Scientist: An arginine stands out among the mostly small or nonpolar residues of this site on an anti-sigma factor antagonist from Mycobacteriales. The target sequence is: MTADESGLGPQHFDVIVEWRDQDVVLSVSGELDLVTAPDLSESVALVLEKSPSAVVIDLSDVGFLASAGMSLLASTHQQLGGTAGFAVVADGPATGRPLTLVGLDEVFGIYATVDEALVAIHAGRS

The starting design, a 65-residue minibinder, is: SDEAKKLAKDMLKQFEKIVKENPTEENKFELKMFKRLYKEFLKNPDDKEILKMMINIFYEFLASQ

Modelled complex:
Amino acid sequence: MTADESGLGPQHFDVIVEWRDQDVVLSVSGELDLVTAPDLSESVALVLEKSPSAVVIDLSDVGFLASAGMSLLASTHQQLGGTAGFAVVADGPATGRPLTLVGLDEVFGIYATVDEALVAIHAGRS
Amino acid sequence: SDEAKKLAKDMLKQFEKIVKENPTEENKFELKMFKRLYKEFLKNPDDKEILKMMINIFYEFLASQ
């Protein structure tokens, strides 16, 4: 077998956490699927312990989004339950279209950029 | 095509059966997503990308069981 790093080929999966005051952005790269979703889930759990005011999951560098990844996004939104703003950054056929086709755009906000997501979250909170 | 519609319908029936037999909240949510995608497929049954997504989601779901 030629694959070695988690079987995902040359796109290495990573999650980069950036705090902006009380807001957090989790920037995901690689493929988000059944194998890698647990790594993102762990990062989400850690940031939620800090009680953020907004959580943005940025999928701009994700090349493939499987249903396990989509389920994690929905469960994260449900877990927050409105205690923090939640948005996803997705703009392309690998992420935004699958999310829209399965109806998750009706569950949480989906935006083209992190700045747009944060603006929308802050505009909707008093 | 009729073949694509039959495949999509058969996948949905199997998905529903599995979830009925093991109705976890995760499985119910996965089925909800698949049903939404099936609805979009029926609007555009010649869209091979939607059918490909359905096939991928179904087999990923089976692997998770």

Colleague: Nothing here is assayed; every structure and every effect on binding is a model's prediction. Each trial makes substitutions in the parent sequence, meaning the best binder so far.

Scientist: L37, on the binder's second helix, rests against target L101. Where does L37->M stand relative to the parent sequence?

Colleague: Far behind in predicted binding. The model cannot place the variant reliably, so no contacts explain the drop. Perhaps branched leucine fits here better than a longer, more flexible chain.

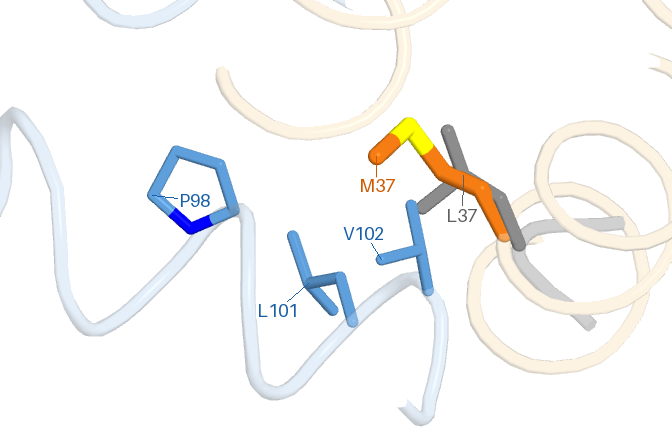
L37->M near target P98, L101 and V102, with the old side chain gray, the new one orange and target residues blue. Dashes in these pictures mark polar contacts in a single prediction; some don't hold up in repeat predictions, and the text doesn't count them.

Scientist: Binder R36 touches target V102 and G103 and pairs with E106. Binder D47 pairs with target R97, while binder E60 lies against target A66 and hydrogen-bonds to S67 and the A68 backbone. Would R36->Q/D47->E/E60->S disrupt binding?

Colleague: Yes, predicted binding is badly disrupted, and no dependable complex emerges. Losing arginine's charge or shortening E60 could be responsible, but the effects cannot be separated.

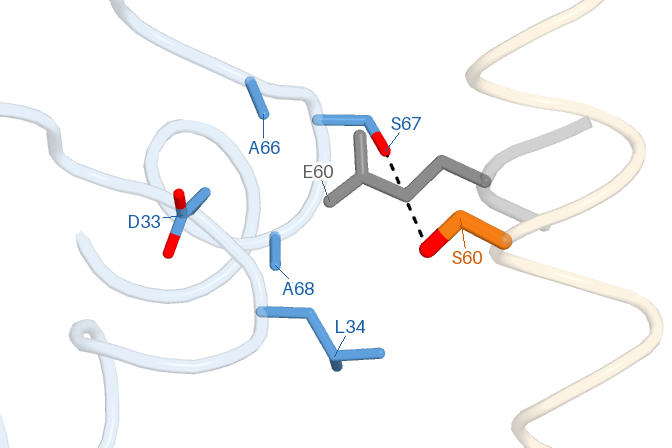
E60->S beside target A66, S67 and A68.

Scientist: Binder F29 lies on target S71, A74 and L104, and binder M53 on target P98 and L101. Will F29->M/R36->Y/M53->K, which also removes target E106's partner, let the binder engage more strongly?

Colleague: No, much less strongly, the model predicts. Its placement is uncertain, though putting a charged lysine against nonpolar residues is one plausible cost.

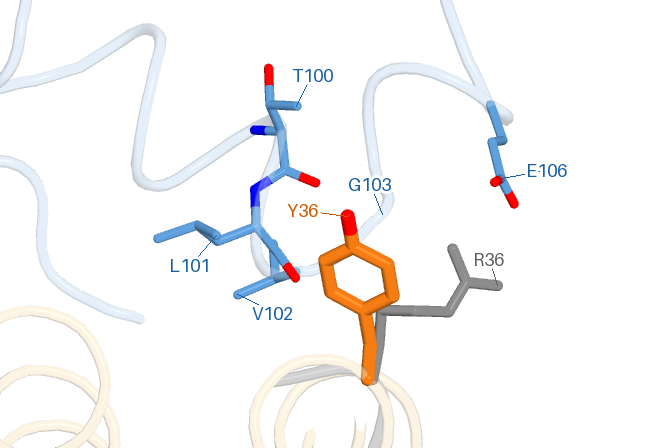
R36->Y, overlaid on the parent's pose, near target V102, G103 and E106.

Scientist: Binder E30 hydrogen-bonds to target S67 and S71, serines that binder E60 and F29 respectively also touch. Does F29->H/E30->R/E60->D outperform the parent sequence?

Colleague: No, it is predicted to underperform severely, with no trustworthy arrangement. A more polar ring, a reversed charge and a shorter acid might each upset the fit around those serines.

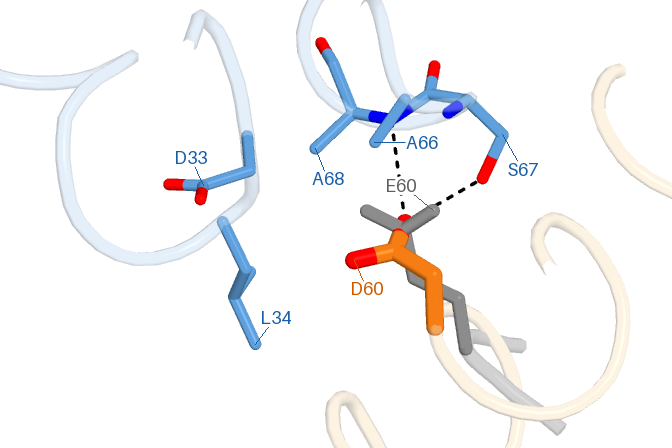
E60->D near target A66, S67 and A68.

Scientist: Binder M33, in the second helix, nestles against target M70 and V102. Where does M33->V stand?

Colleague: Far behind the parent in computed binding. There is no credible complex to inspect, but valine may be too short to reach those residues, and it suits a helix less well.

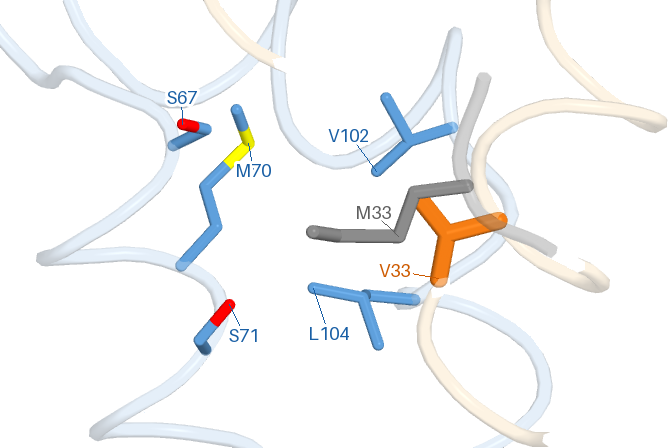
M33->V facing target M70, V102 and L104.

Scientist: In the binder's third helix, I50 touches target L101, and M53 touches target P98 and L101. Would I50->Y/M53->W disrupt binding?

Colleague: Yes, modelled binding weakens. Both rings keep those partners, but binder E40 leaves target L101 and binder D47 leaves target R97, while binder E49 picks up both. The extra bulk probably shifts how the helices sit.

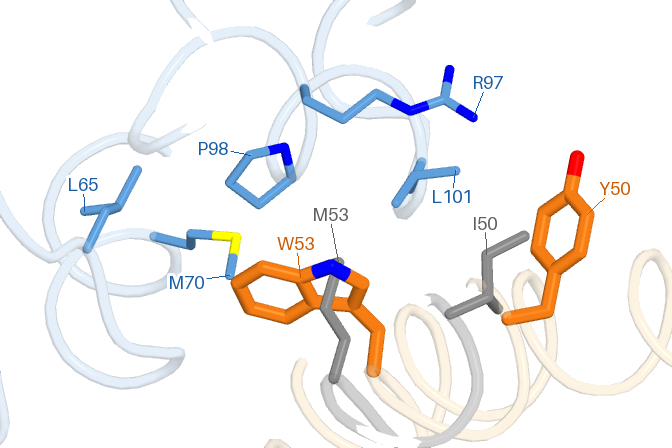
I50->Y/M53->W by target R97, P98 and L101.

Scientist: Further along that helix, I57 leans on target S67. Will I57->M let the binder engage more strongly?

Colleague: Yes, more strongly by prediction, so it enters the parent sequence. M57 still meets target S67, and binder E60 loses its hydrogen bond to the target's A68 backbone. Those contacts don't explain the gain; an unbranched chain may simply settle more easily.

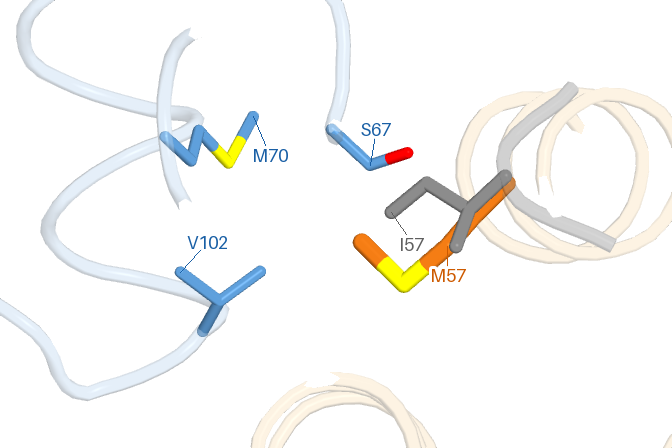
I57->M with target S67, M70 and V102.

Scientist: Binder E30 now hydrogen-bonds to target S71, while binder F15 and E49 have no lasting target contact. Does F15->M/E30->V/E49->D outperform the parent?

Colleague: Yes, it outperforms in the model, and all three substitutions carry forward. D49 forms a salt bridge with target R97, V30 only grazes target S67 and S71, and M15 remains uninvolved. Binder L37 gains target V102, and binder M33 trades target L104 for S67. The new charge pair may help, but it isn't tested alone.

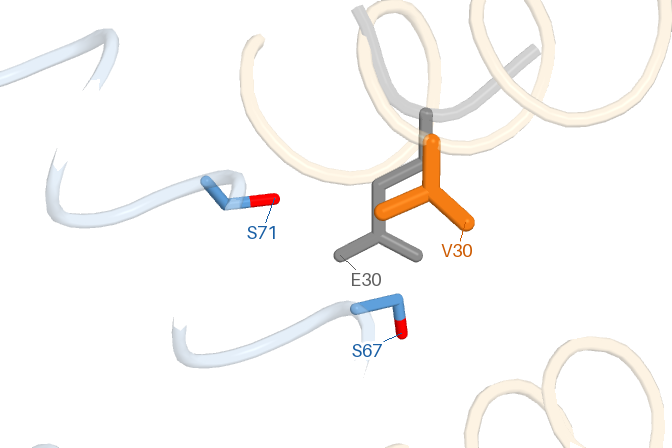
E30->V opposite target S67 and S71.

Scientist: Binder M33 now sits against target S67, M70 and V102. Where does M33->W stand relative to this parent?

Colleague: Far behind, as predicted binding goes. Tryptophan covers target M70, S71, V102 and L104, but binder F29 loses target S71 and binder I50 loses target L101. The large ring seems to lever other residues away.

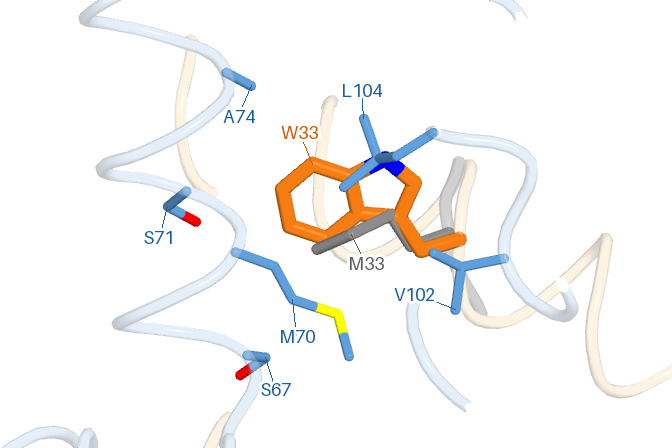
M33->W among target M70, S71, V102 and L104.

Scientist: N56, on the binder's third helix, only brushes target F64. Would N56->D disrupt binding?

Colleague: No, computed binding looks undisturbed, and the parent stays as it is. D56 is just as marginal, although binder E60 loses contact with target L34. This position probably contributes little.

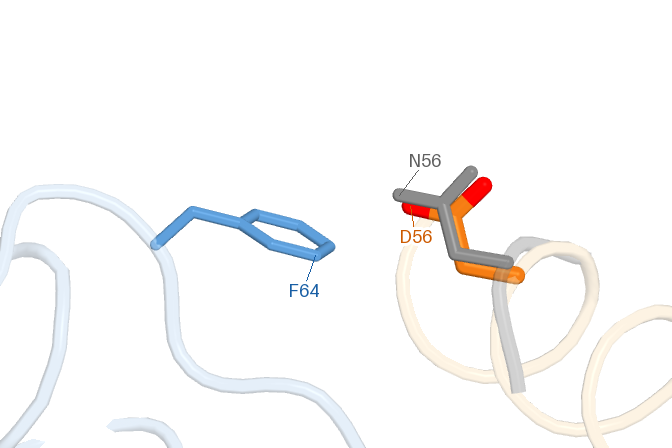
N56->D next to target F64.

Scientist: Binder F29 still covers target S71, A74 and L104. Will F29->I make the binder engage more strongly?

Colleague: No, about as strongly in the prediction, so F29 stays. Isoleucine touches target S71 and S75, while binder M33 spreads to target S71 and L104 and binder L37 loses target V102. Methionine may make up for the missing ring.

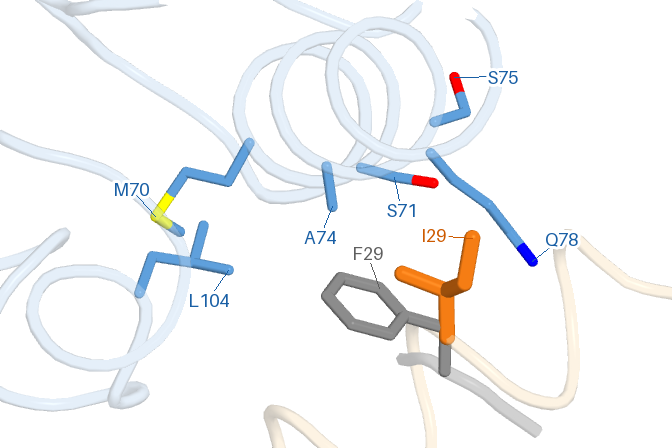
F29->I near target S71, A74, S75 and L104.

Scientist: L7, in the binder's first helix, has no regular target partner, whereas binder M33 has target S67, M70 and V102. Does L7->E/M33->W outperform the parent?

Colleague: No, it is expected to underperform by a wide margin. E7 stays off the target, and W33 spans target M70, S71, A74, V102 and L104. Binder E26 gains target S71 as F29 loses it, and binder E40 and I50 both leave target L101. This resembles tryptophan alone, suggesting the same crowding.

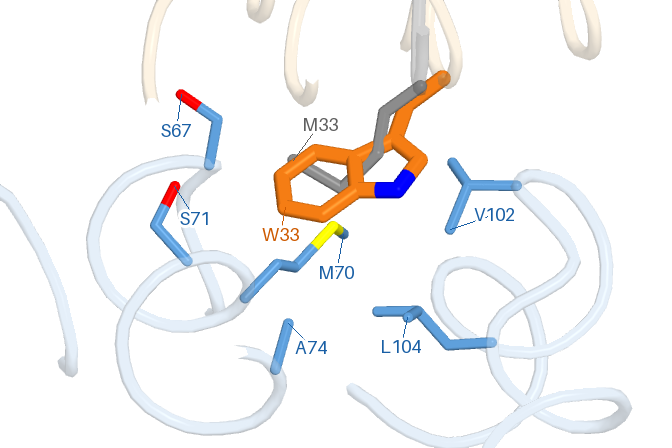
M33->W against target M70, A74, V102 and L104.

Scientist: Binder A4 makes no consistent contact, and binder A63 skims target L34. Where does A4->E/M33->W/A63->L stand, replacing that same methionine?

Colleague: Behind the parent in modelled binding. Neither E4 nor L63 holds onto the target. W33 meets target M70, S71, V102 and L104, and again binder F29 loses target S71 and binder I50 loses target L101. The ring remains the likely burden.

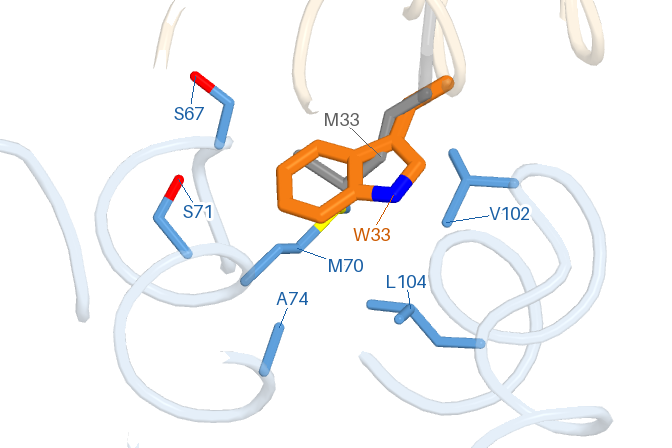
M33->W beside target M70, S71 and V102.

Scientist: Binder R36 lies over target V102 and G103 and forms a salt bridge with E106. Near the binder's end, S64 touches target L34. Would R36->N/S64->T disrupt binding?

Colleague: No, it enhances predicted binding, and both substitutions join the parent sequence. N36 gives up the salt bridge but stays against target V102 and hydrogen-bonds to its backbone. T64 keeps target L34, which binder E60 loses. A short amide may be cheaper to fix in place than arginine, and threonine's methyl may suit leucine; either could account for the gain.

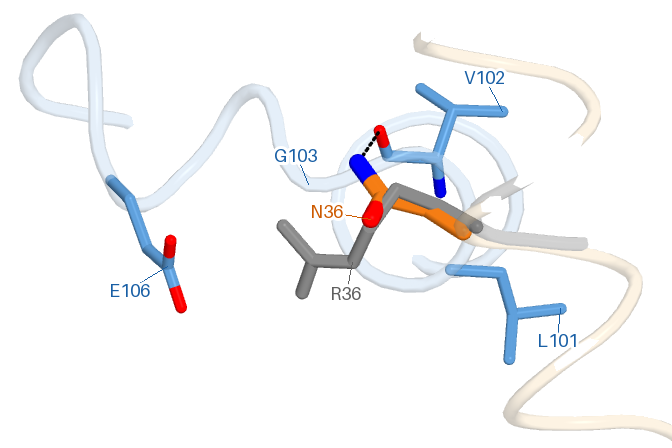
R36->N by target V102, G103 and E106.

Scientist: Binder F29 meets target S71, A74 and L104; binder M33 meets target S67, M70 and V102; binder M53 meets target P98 and L101. Will F29->L/M33->L/M53->R engage more strongly?

Colleague: No, far less strongly, according to the model. L29 keeps target S71 and A74, and L33 touches target V102 and L104 but misses M70. R53 retains target P98 and bonds to the P93 backbone, yet approaches target R97. Repulsion between the arginines and poorer packing may both contribute.

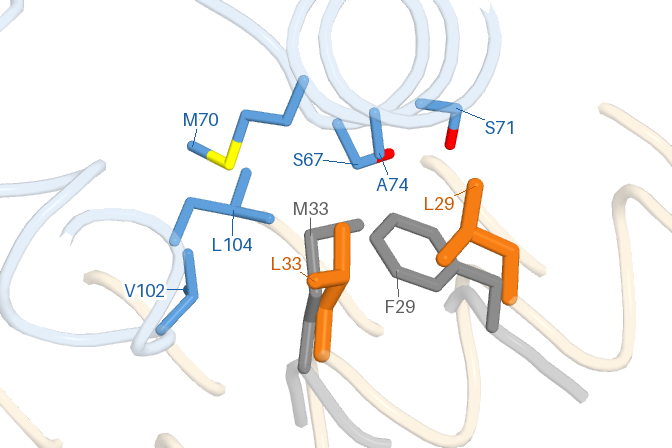
F29->L/M33->L near target M70, S71, A74, V102 and L104.

Scientist: Binder D47, in a loop, and D49 both pair with target R97. Does M33->G/D47->W/D49->E, which also removes the side chain facing target M70, outperform the parent?

Colleague: No, its computed binding is much poorer. G33 scarcely reaches target V102, and W47 finds no stable partner, although binder E49 and D46 pair with target R97. Since that arginine remains paired, the gap left by glycine, or a loosened helix, is a reasonable suspect.

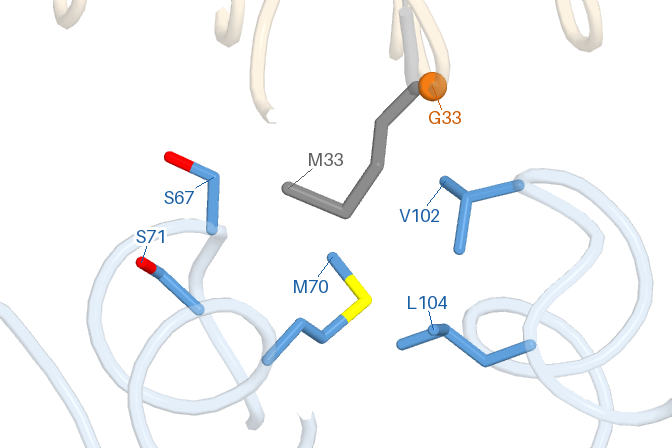
M33->G facing target S67, M70 and V102.

Scientist: Binder M54 has no persistent target contact, while F29 and M33 cover the patch around target M70, A74 and L104. Where does F29->E/M33->W/M54->L stand?

Colleague: Behind the parent, by prediction. E29 hardly meets target A74, W33 covers target M70, S71, V102 and L104, and L54 stays uninvolved. Binder E26 loses its hydrogen bond to target S71. Both charge and bulk may be unwelcome on this largely nonpolar patch.

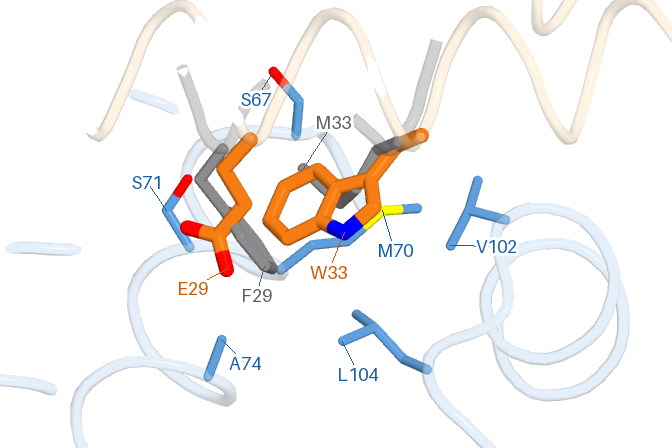
F29->E/M33->W with target M70, S71, A74 and L104.

Scientist: In this parent, M33 still touches target S67, M70 and V102. Would M33->W alone disrupt binding?

Colleague: Yes, predicted binding falls. W33 keeps those partners and adds target S71 and L104, but binder F29 loses target S71, A74 and L104. Tryptophan apparently gains its contacts at its neighbour's expense.

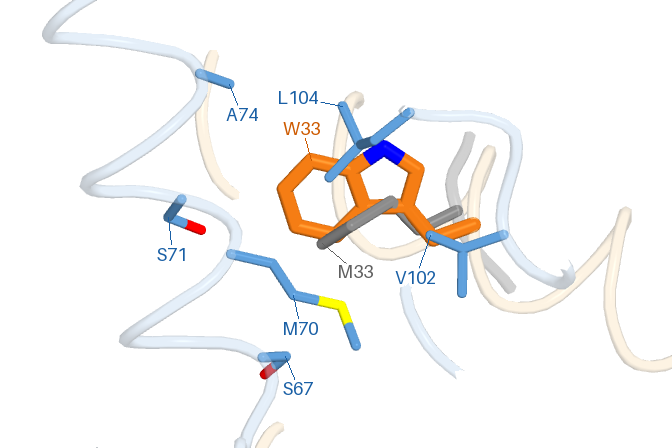
M33->W amid target S67, M70, S71, V102 and L104.

Scientist: Which design comes out best overall?

Colleague: The one carrying F15->M/E30->V/R36->N/E49->D/I57->M/S64->T, predicted to bind far better than the start, with a confidently modelled interface. Its sequence is: SDEAKKLAKDMLKQMEKIVKENPTEENKFVLKMFKNLYKEFLKNPDDKDILKMMINMFYEFLATQ

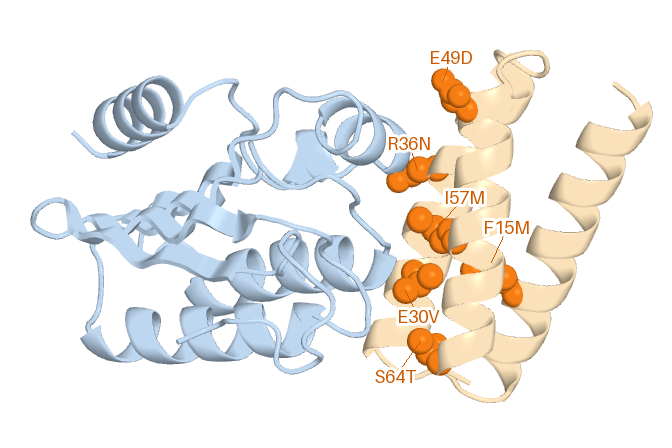
The whole final complex, with the target pale blue, the binder pale orange and side chains that differ from the start as orange spheres.

Scientist: So what does this target want from a binder?

Colleague: The predictions favor a nonpolar centre of well-fitted side chains on the second and third helices. Binder M33 lies against target S67, M70 and V102, and binder L37 against target L101 and V102. Binder I50 and M53 cover the region of target P98 and L101, with binder E40 alongside. At binder position 57, methionine is preferred to isoleucine against target S67, while position 29 accepts phenylalanine or isoleucine.

Around that centre, the favored design places acids at binder positions 47 and 49 to meet target R97. It makes hydrogen bonds from binder E26 to target S71, from binder E60 to target S67, and from binder N36 to the target's V102 backbone, and it sets binder T64 against target L34. The individual worth of these contacts is uncertain, because no trial isolates them.

The predictions disfavor valine or tryptophan at binder position 33 and methionine at 37. Combined substitutions also caution against large rings at 50 and 53, positive charge at 53 near target R97, and polar residues at 29. Above all, they favor a side chain that fits beside its neighbours over one that touches more of the target by displacing them.